Student: The target is an OmpR/PhoB-type DNA-binding domain containing protein.

Target sequence: MNSLEKLGLEVCAYTLLGSRTQAASLMALLNANGRIVGWETVAQAKAWKMETVTDVPQNAAKVRVCLLRESMADVGIGGLIQTHEGIGYSLPEPGRTSVIERLMEELS

Starting nanobody: QVKLEESGGGSVQTGGSLRLTCAASGRTSRSEVMGWFRQAPGKEREFVSGINWGGDYTGYADSVKGRFTISRDNAKNTVDLQMNSLKPEDTAIYYCAALNFVKEGGKNKMKLYWGQGTQVTVSS

Predicted complex (target, then binder):
């Protein structure tokens, strides 16, 4: 996906989830293509308008992912994010494709 | 189809300001994301700024944060880029872009539209 297409998905995520923070965290997972995203990267993920945050503690990632999982479940795409204890999080296939399809449906 | 037309380009000195306008037209008046890209000679086209339909979700490349402001007027179907504190490295062709979500053949797709570009030149 090119830069404009990634922004388009991020706008879908913002519209669907109602949170800049959750949209940013979800996009970090989607852009990793199923690979593990380190907890620091998840904790520091930023939306277009969010201020840069420095020195974020590890529990911030846990809180962000907990809230993201809740919001995703509320819209029918729950249970798809995997925890890799001490390392980070992933959104592997086929869940990744399901999330992208749900996002694009929101603004179609 | 969406058609995009840029205006407001030109030449200014370092420290100057310009305001670019992109007018969108066509049967579909709503573009879920609109934005600006730029291409300097010998470089790849790069993201500058973007805005959602509601105007409450905006983004900027790090190189322009604090200097550029994106806005849109949905009644006029326009998107503006206010460019302040211009530097020679901002010299480029600026392209308006729009992204719509459509269904084709039962699948959801992103359709991208580009303007023709407008030249911005910032002299020392």
């Amino acid at each position: 996906m090119n830069s404009l297409e990634k922004l388009g998905l991020e706008v879908c995520a913002y519209t669907l989830l109602g949170s800049r923070t959750q949209a940013a965290s979800l996009m970090a997972l989607l852009n990793a293509n199923g690979r593990i995203v380190g907890w620091e990267t998840v904790a520091q993920a930023k939306a277009w308008k969010m201020e840069t945050v420095t020195d974020v503690p590890q529990n911030a990632a846990k809180v962000r992912v907990c809230l993201l999982r809740e919001s995703m479940a509320d819209v029918g795409i729950g249970g798809l994010i995997q925890t890799h204890e001490g390392i980070g999080y992933s959104l592997p296939e086929p869940g990744r494709t399901s999330v992208i399809e749900r996002l694009m449906e929101e603004l179609s | 189809q969406v058609k995009l037309e840029e205006s407001g380009g030109g030449s200014v000195q370092t420290g100057g300001s310009l305001r670019l306008t992109c007018a969108a037209s066509g049967r579909t008046s709503r573009s879920e994301v609109m934005g600006w890209f730029r291409q300097a000679p010998g470089k790849e086209r790069e993201f500058v700024s973007g805005i959602n339909w509601g105007g409450d979700y905006t983004g900027y490349a790090d190189s322009v944060k604090g200097r550029f402001t994106i806005s849109r007027d949905n009644a006029k179907n326009t998107v503006d880029l206010q460019m302040n504190s211009l530097k020679p490295e901002d010299t480029a062709i600026y392209y308006c872009a729009a992204l719509n979500f459509v269904k084709e053949g039962g699948k959801n797709k992103m359709k991208l539209y580009w303007g023709q570009g407008t030249q911005v030149t910032v002299s020392s």

Tutor: All structures and binding effects here are computed predictions, with no experimental measurements behind them.

Student: True or false: the binder improves with isoleucine in place of Tyr57 and proline in place of Phe101.

Tutor: False, it is predicted to bind far worse. Position 57 trades its contacts, including a hydrogen bond to target Glu10, for target Leu7 and Val11. Proline keeps only Leu107 of Phe101's target partners, and the binder shifts.

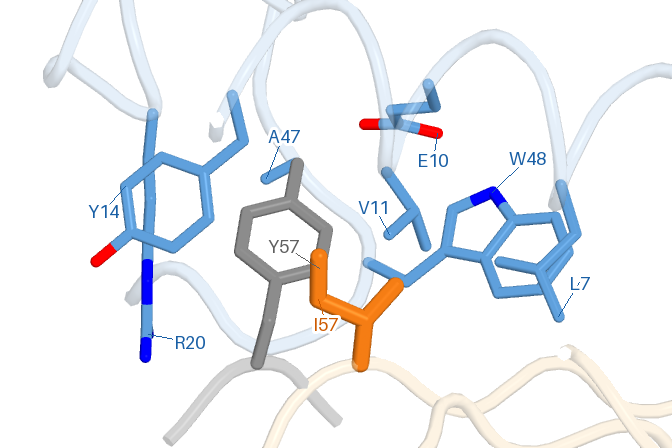
Isoleucine in place of Tyr57, old side chain gray and new orange, with target residues including Glu10 and Tyr14 in blue. These views use one predicted model apiece and draw its polar contacts as dashes; the text counts only contacts that most of the models share.

Student: Does glutamate in place of Asn108 make a better or worse binder?

Tutor: Neither; predicted binding stays comparable. Hydrogen bonds to target Glu105 and Ser108 give way to packing, suggesting those bonds are dispensable.

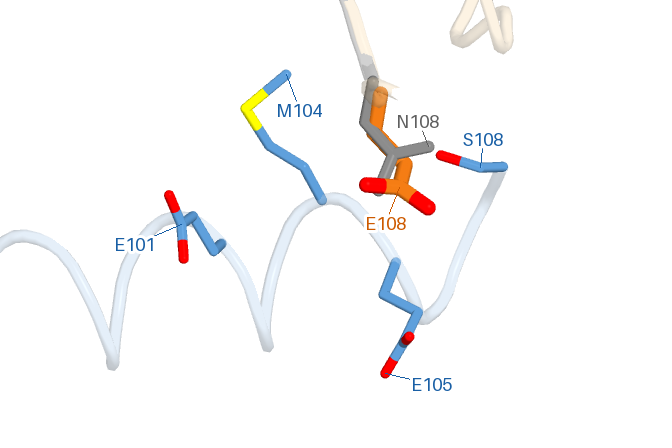
Glutamate in place of Asn108, with target Met104, Glu105 and Ser108.

Student: What is predicted for tryptophan in place of Val33 and valine in place of Gly50?

Tutor: Decline. Both larger side chains reach target Leu7, but the binder shifts and its Phe47 loses that residue. The added bulk may disturb the fit.

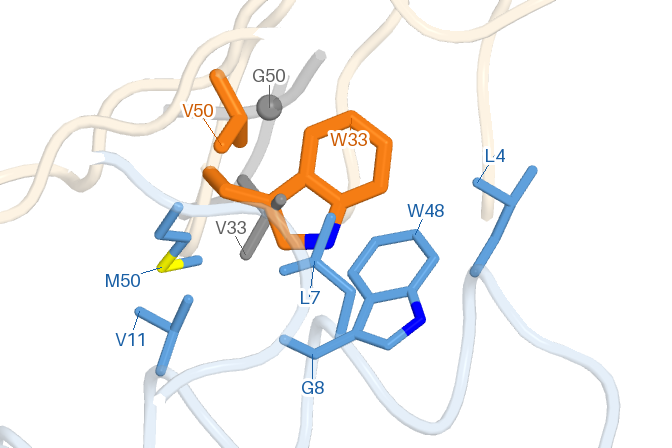
Tryptophan and valine in place of Val33 and Gly50, with target Leu4, Leu7 and Val11.

Student: Suppose tyrosine stands in place of Asn108. Is binding poorer?

Tutor: No, it is predicted to be better, and this becomes the current lead. Tyrosine gives up asparagine's hydrogen bonds and lies against target Met104, Glu105 and Ser108, probably burying more surface.

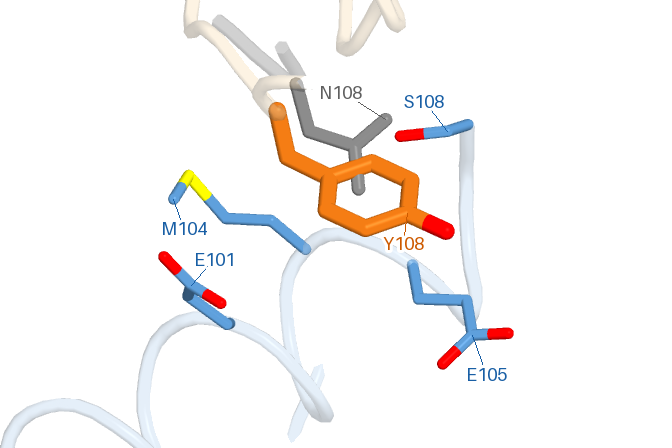
Tyrosine in place of Asn108, with target Met104, Glu105 and Ser108.

Student: How does predicted affinity change with isoleucine in place of Tyr57 and histidine in place of Leu99?

Tutor: It falls sharply. In the current lead, Tyr57 hydrogen-bonds to target Glu10, and Leu99 covers target Leu4 and Gly8. The variant cannot be placed reliably, so its contacts are unknown.

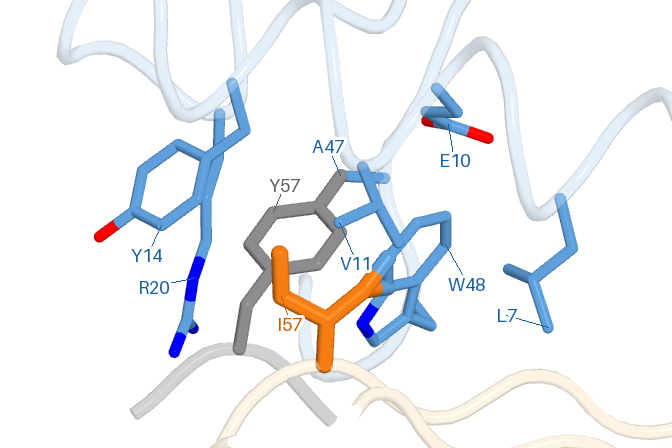
Isoleucine in place of Tyr57, with target Glu10, Tyr14 and Arg20.

Student: What's the verdict on tyrosine in place of Phe101?

Tutor: Unfavourable, with much weaker predicted binding. The ring keeps target Gly8, Cys12, Met104 and Leu107, loses Ser108, and adds a hydrogen bond to Gly8's backbone. This largely nonpolar site may accommodate a hydroxyl poorly.

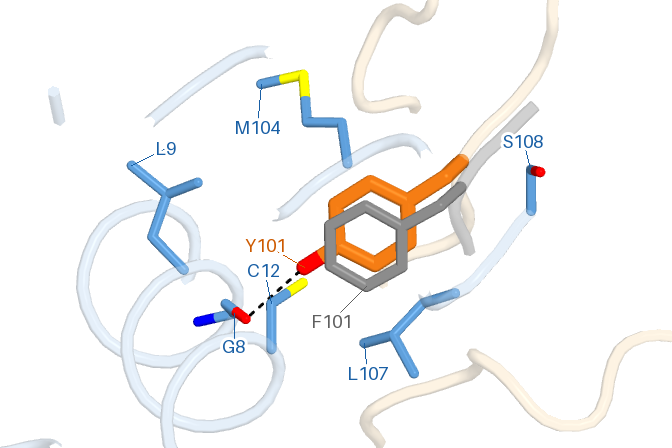
Tyrosine in place of Phe101, with target Gly8, Cys12 and Met104.

Student: True or false: methionine in place of Ala98 with asparagine in place of Val102 beats the current lead.

Tutor: False, it is expected to underperform badly. Neither position has much target contact before or after. Nearby, binder Phe101 loses target Ser108, but the contacts do not readily explain so large a drop.

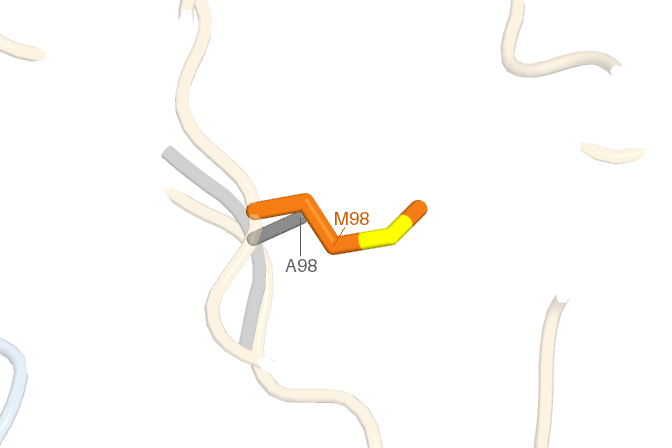
Methionine in place of Ala98, with no target residue near enough to show.

Student: Is the binder better or worse with threonine in place of Phe101 and arginine in place of Tyr108?

Tutor: Far worse, by prediction. Arginine keeps tyrosine's partners and hydrogen-bonds to target Ser108. The small threonine reaches only target Leu107, giving up most of the ring's contacts.

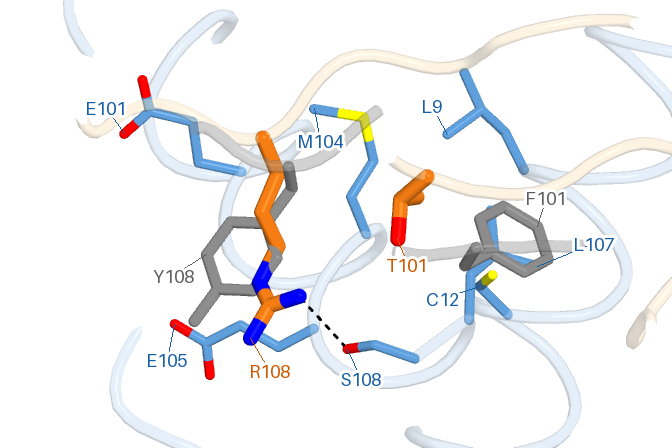
Threonine and arginine in place of Phe101 and Tyr108, with target Met104, Leu107 and Ser108.

Student: Briefly, what follows from leucine in place of Phe101 and lysine in place of Leu112?

Tutor: A steep predicted decline. Lysine adds a salt bridge to target Glu5, while leucine at 101 retains only target Leu107. Hydrophobicity alone may not replace the ring's reach.

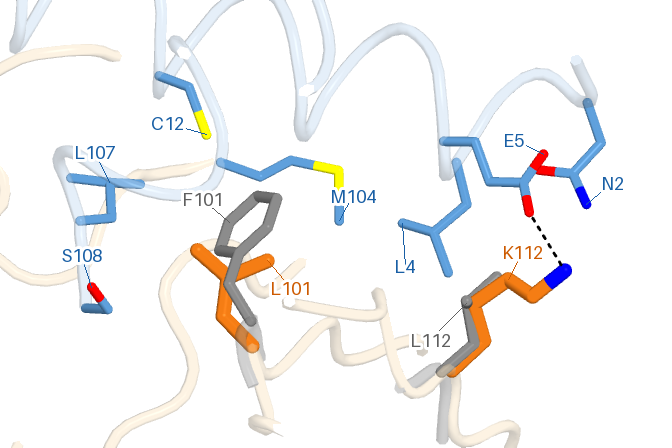
Leucine and lysine in place of Phe101 and Leu112, with target Glu5 and Leu107.

Student: Suppose we have phenylalanine in place of Tyr57 and glutamate in place of Leu112. Is binding poorer?

Tutor: No, modelled binding improves, and both join Tyr108 in the current lead. Phe57 loses the hydrogen bond to target Glu10 and contact with Trp48, but gains Val11. Glu112 keeps target Leu4 and hydrogen-bonds to Asn2, despite the like charge of nearby Glu5. Either substitution could be responsible.

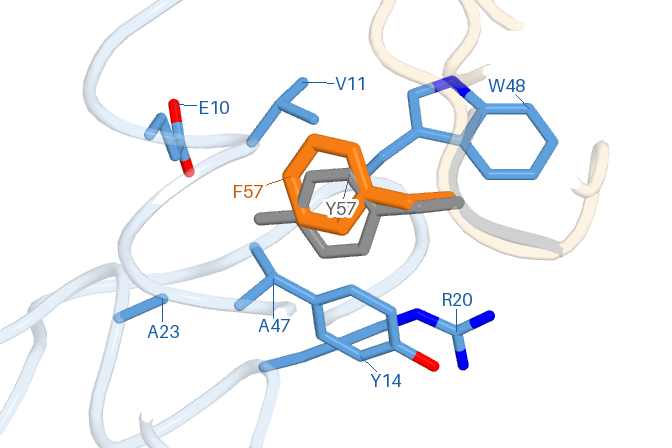
Phenylalanine in place of Tyr57, with target Glu10, Val11 and Tyr14.

Student: What happens to predicted affinity with isoleucine in place of Asn52 and tyrosine in place of Glu112?

Tutor: It falls steeply. Position 52 still touches target Val11, while Tyr112 gains a hydrogen bond to target Glu5 but leaves Leu4. The binder shifts and its Val33 loses target Val11, suggesting a poorer overall fit.

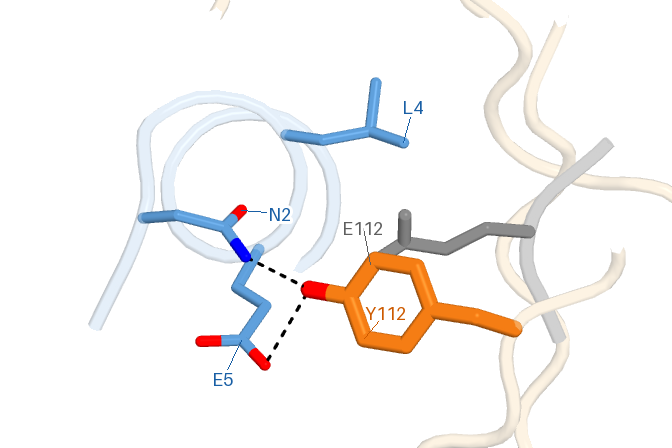
Tyrosine in place of Glu112, with target Asn2, Leu4 and Glu5.

Student: What's the verdict on lysine in place of Phe101 and phenylalanine in place of Tyr108?

Tutor: Strongly unfavourable for computed binding. Lysine hydrogen-bonds to the target backbone at Met104 and Leu107 but abandons Gly8 and Cys12, and burying its charge may be costly. Phe108 loses target Glu105.

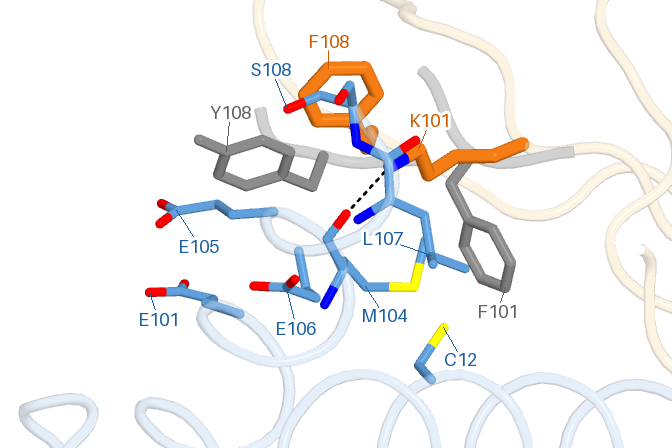
Lysine and phenylalanine in place of Phe101 and Tyr108, with target Met104, Glu105 and Leu107.

Student: True or false: histidine in place of Asp56 with methionine in place of Phe57 outperforms the current lead.

Tutor: False, it is predicted to underperform. Histidine loses aspartate's hydrogen bond and packing with target Tyr14, and methionine swaps target Arg20 for Trp48. A looser hold on Tyr14 may contribute.

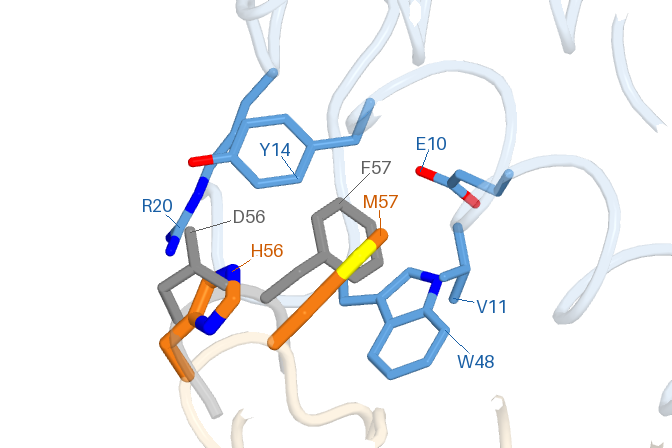
Histidine and methionine in place of Asp56 and Phe57, with target Tyr14 and Arg20.

Student: Is binding better or worse with isoleucine in place of Phe57 and aspartate in place of Glu112?

Tutor: Worse, as modelled. Isoleucine loses target Glu10 and Arg20 while gaining Trp48, and binder Asp56 lets go of target Tyr14. The shorter Asp112 still bonds to target Asn2 but misses Leu4.

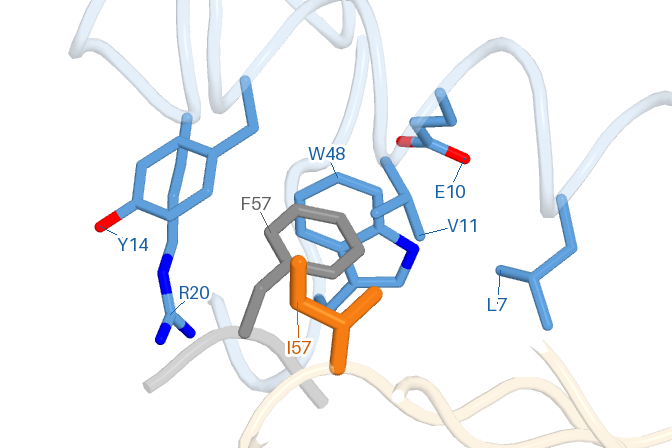
Isoleucine in place of Phe57, with target Glu10, Tyr14 and Trp48.

Student: Sum up the effect of threonine in place of Phe101.

Tutor: A large predicted decline. Phenylalanine spans target Gly8, Cys12, Met104, Leu107 and Ser108, whereas threonine reaches only Met104. As a lone substitution, this points directly to the ring's importance.

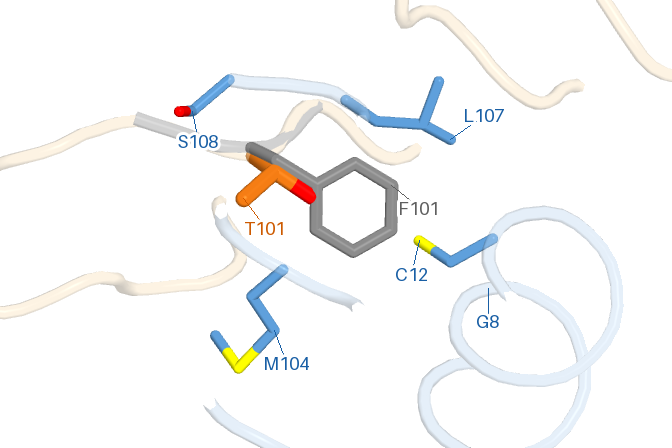
Threonine in place of Phe101, with target Gly8, Cys12 and Met104.

Student: Suppose asparagine stands in place of Phe101 and tryptophan in place of Glu112. Is binding poorer?

Tutor: Yes, it is predicted to be far poorer. Tryptophan removes the like-charge pairing with target Glu5 and hydrogen-bonds to it, but asparagine touches only target Met104, probably leaving the ring's site underfilled.

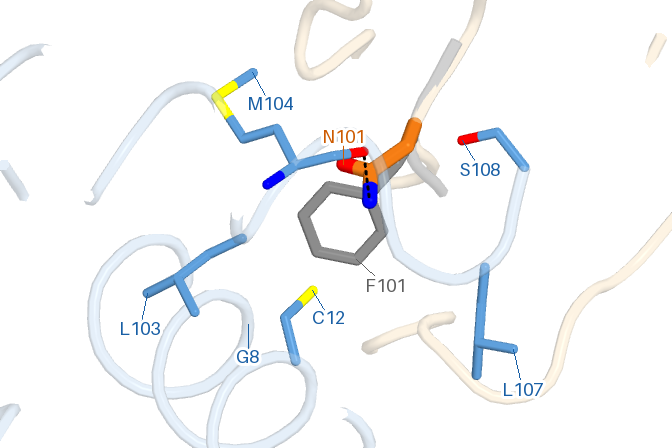
Asparagine in place of Phe101, with target Cys12, Met104 and Leu107.

Student: How does predicted affinity respond to arginine in place of Gly59 and valine in place of Lys103?

Tutor: It rises, and both enter the current lead. Glycine scarcely meets the target, whereas arginine forms a salt bridge with target Glu10, although binder Phe57 loses target Arg20. Position 103 only grazes target Ser108 either way. The bridge is a plausible cause, but no variant isolates it.

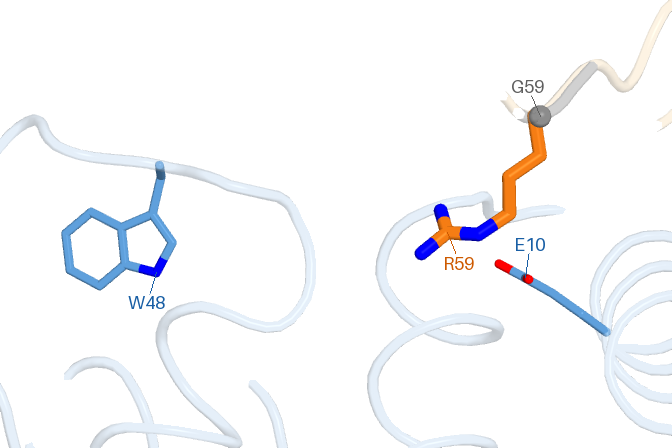
Arginine in place of Gly59, with target Glu10 and Trp48.

Student: What's the verdict on tryptophan in place of Met34 and isoleucine in place of Tyr108?

Tutor: Neutral. Predicted binding is about the same, so the current lead stays. Position 34 remains marginal to target Leu7. Isoleucine keeps target Met104, Glu105 and Ser108, suggesting that this patch does not require a ring.

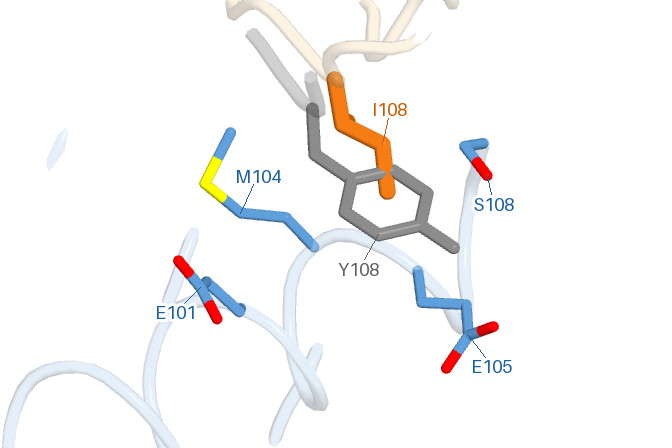
Isoleucine in place of Tyr108, with target Met104, Glu105 and Ser108.

Student: True or false: isoleucine in place of Val33 with proline in place of Phe101 beats the current lead.

Tutor: False, expected binding is far weaker. Isoleucine preserves valine's contacts with target Leu7, Gly8 and Val11. Proline keeps only target Leu107, making it the likelier cause.

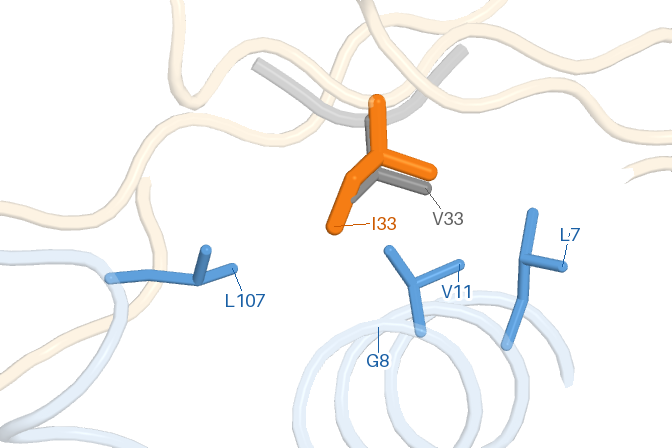
Isoleucine in place of Val33, with target Leu7, Gly8 and Val11.

Student: Which design is best overall?

Tutor: The one carrying Phe57, Arg59, Val103, Tyr108 and Glu112, numbered sequentially along the nanobody. It is predicted to bind far better than the start, with a confidently modelled interface.

Its sequence: QVKLEESGGGSVQTGGSLRLTCAASGRTSRSEVMGWFRQAPGKEREFVSGINWGGDFTRYADSVKGRFTISRDNAKNTVDLQMNSLKPEDTAIYYCAALNFVVEGGKYKMKEYWGQGTQVTVSS

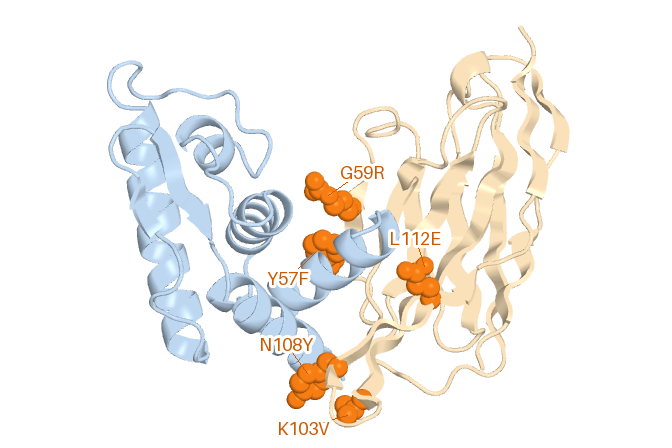
The whole complex, target pale blue and binder pale orange, with side chains that differ from the start as orange spheres.

Student: What does this target want from a binder?

Tutor: Most clearly, the predictions favour keeping Phe101 in the binder's CDR3 loop, where it bridges target Gly8 and Cys12 to Met104 and Leu107. At binder position 108 they favour a substantial packing side chain, such as tyrosine or apparently isoleucine.

From paired substitutions, and so less certainly, they favour phenylalanine at 57 and aspartate at 56 against target Tyr14, arginine at 59 facing target Glu10, and glutamate at 112 reaching target Asn2 and Leu4. Binder Val33, Phe37, Phe47 and Leu99 supply hydrophobic contact along the target helix from Ser3 to Val11.

They disfavour every replacement tried at 101, the variants with isoleucine or methionine at 57, and added bulk at 33 and 50 together. A new hydrogen bond or salt bridge does not rescue predicted binding in any variant that gives up Phe101.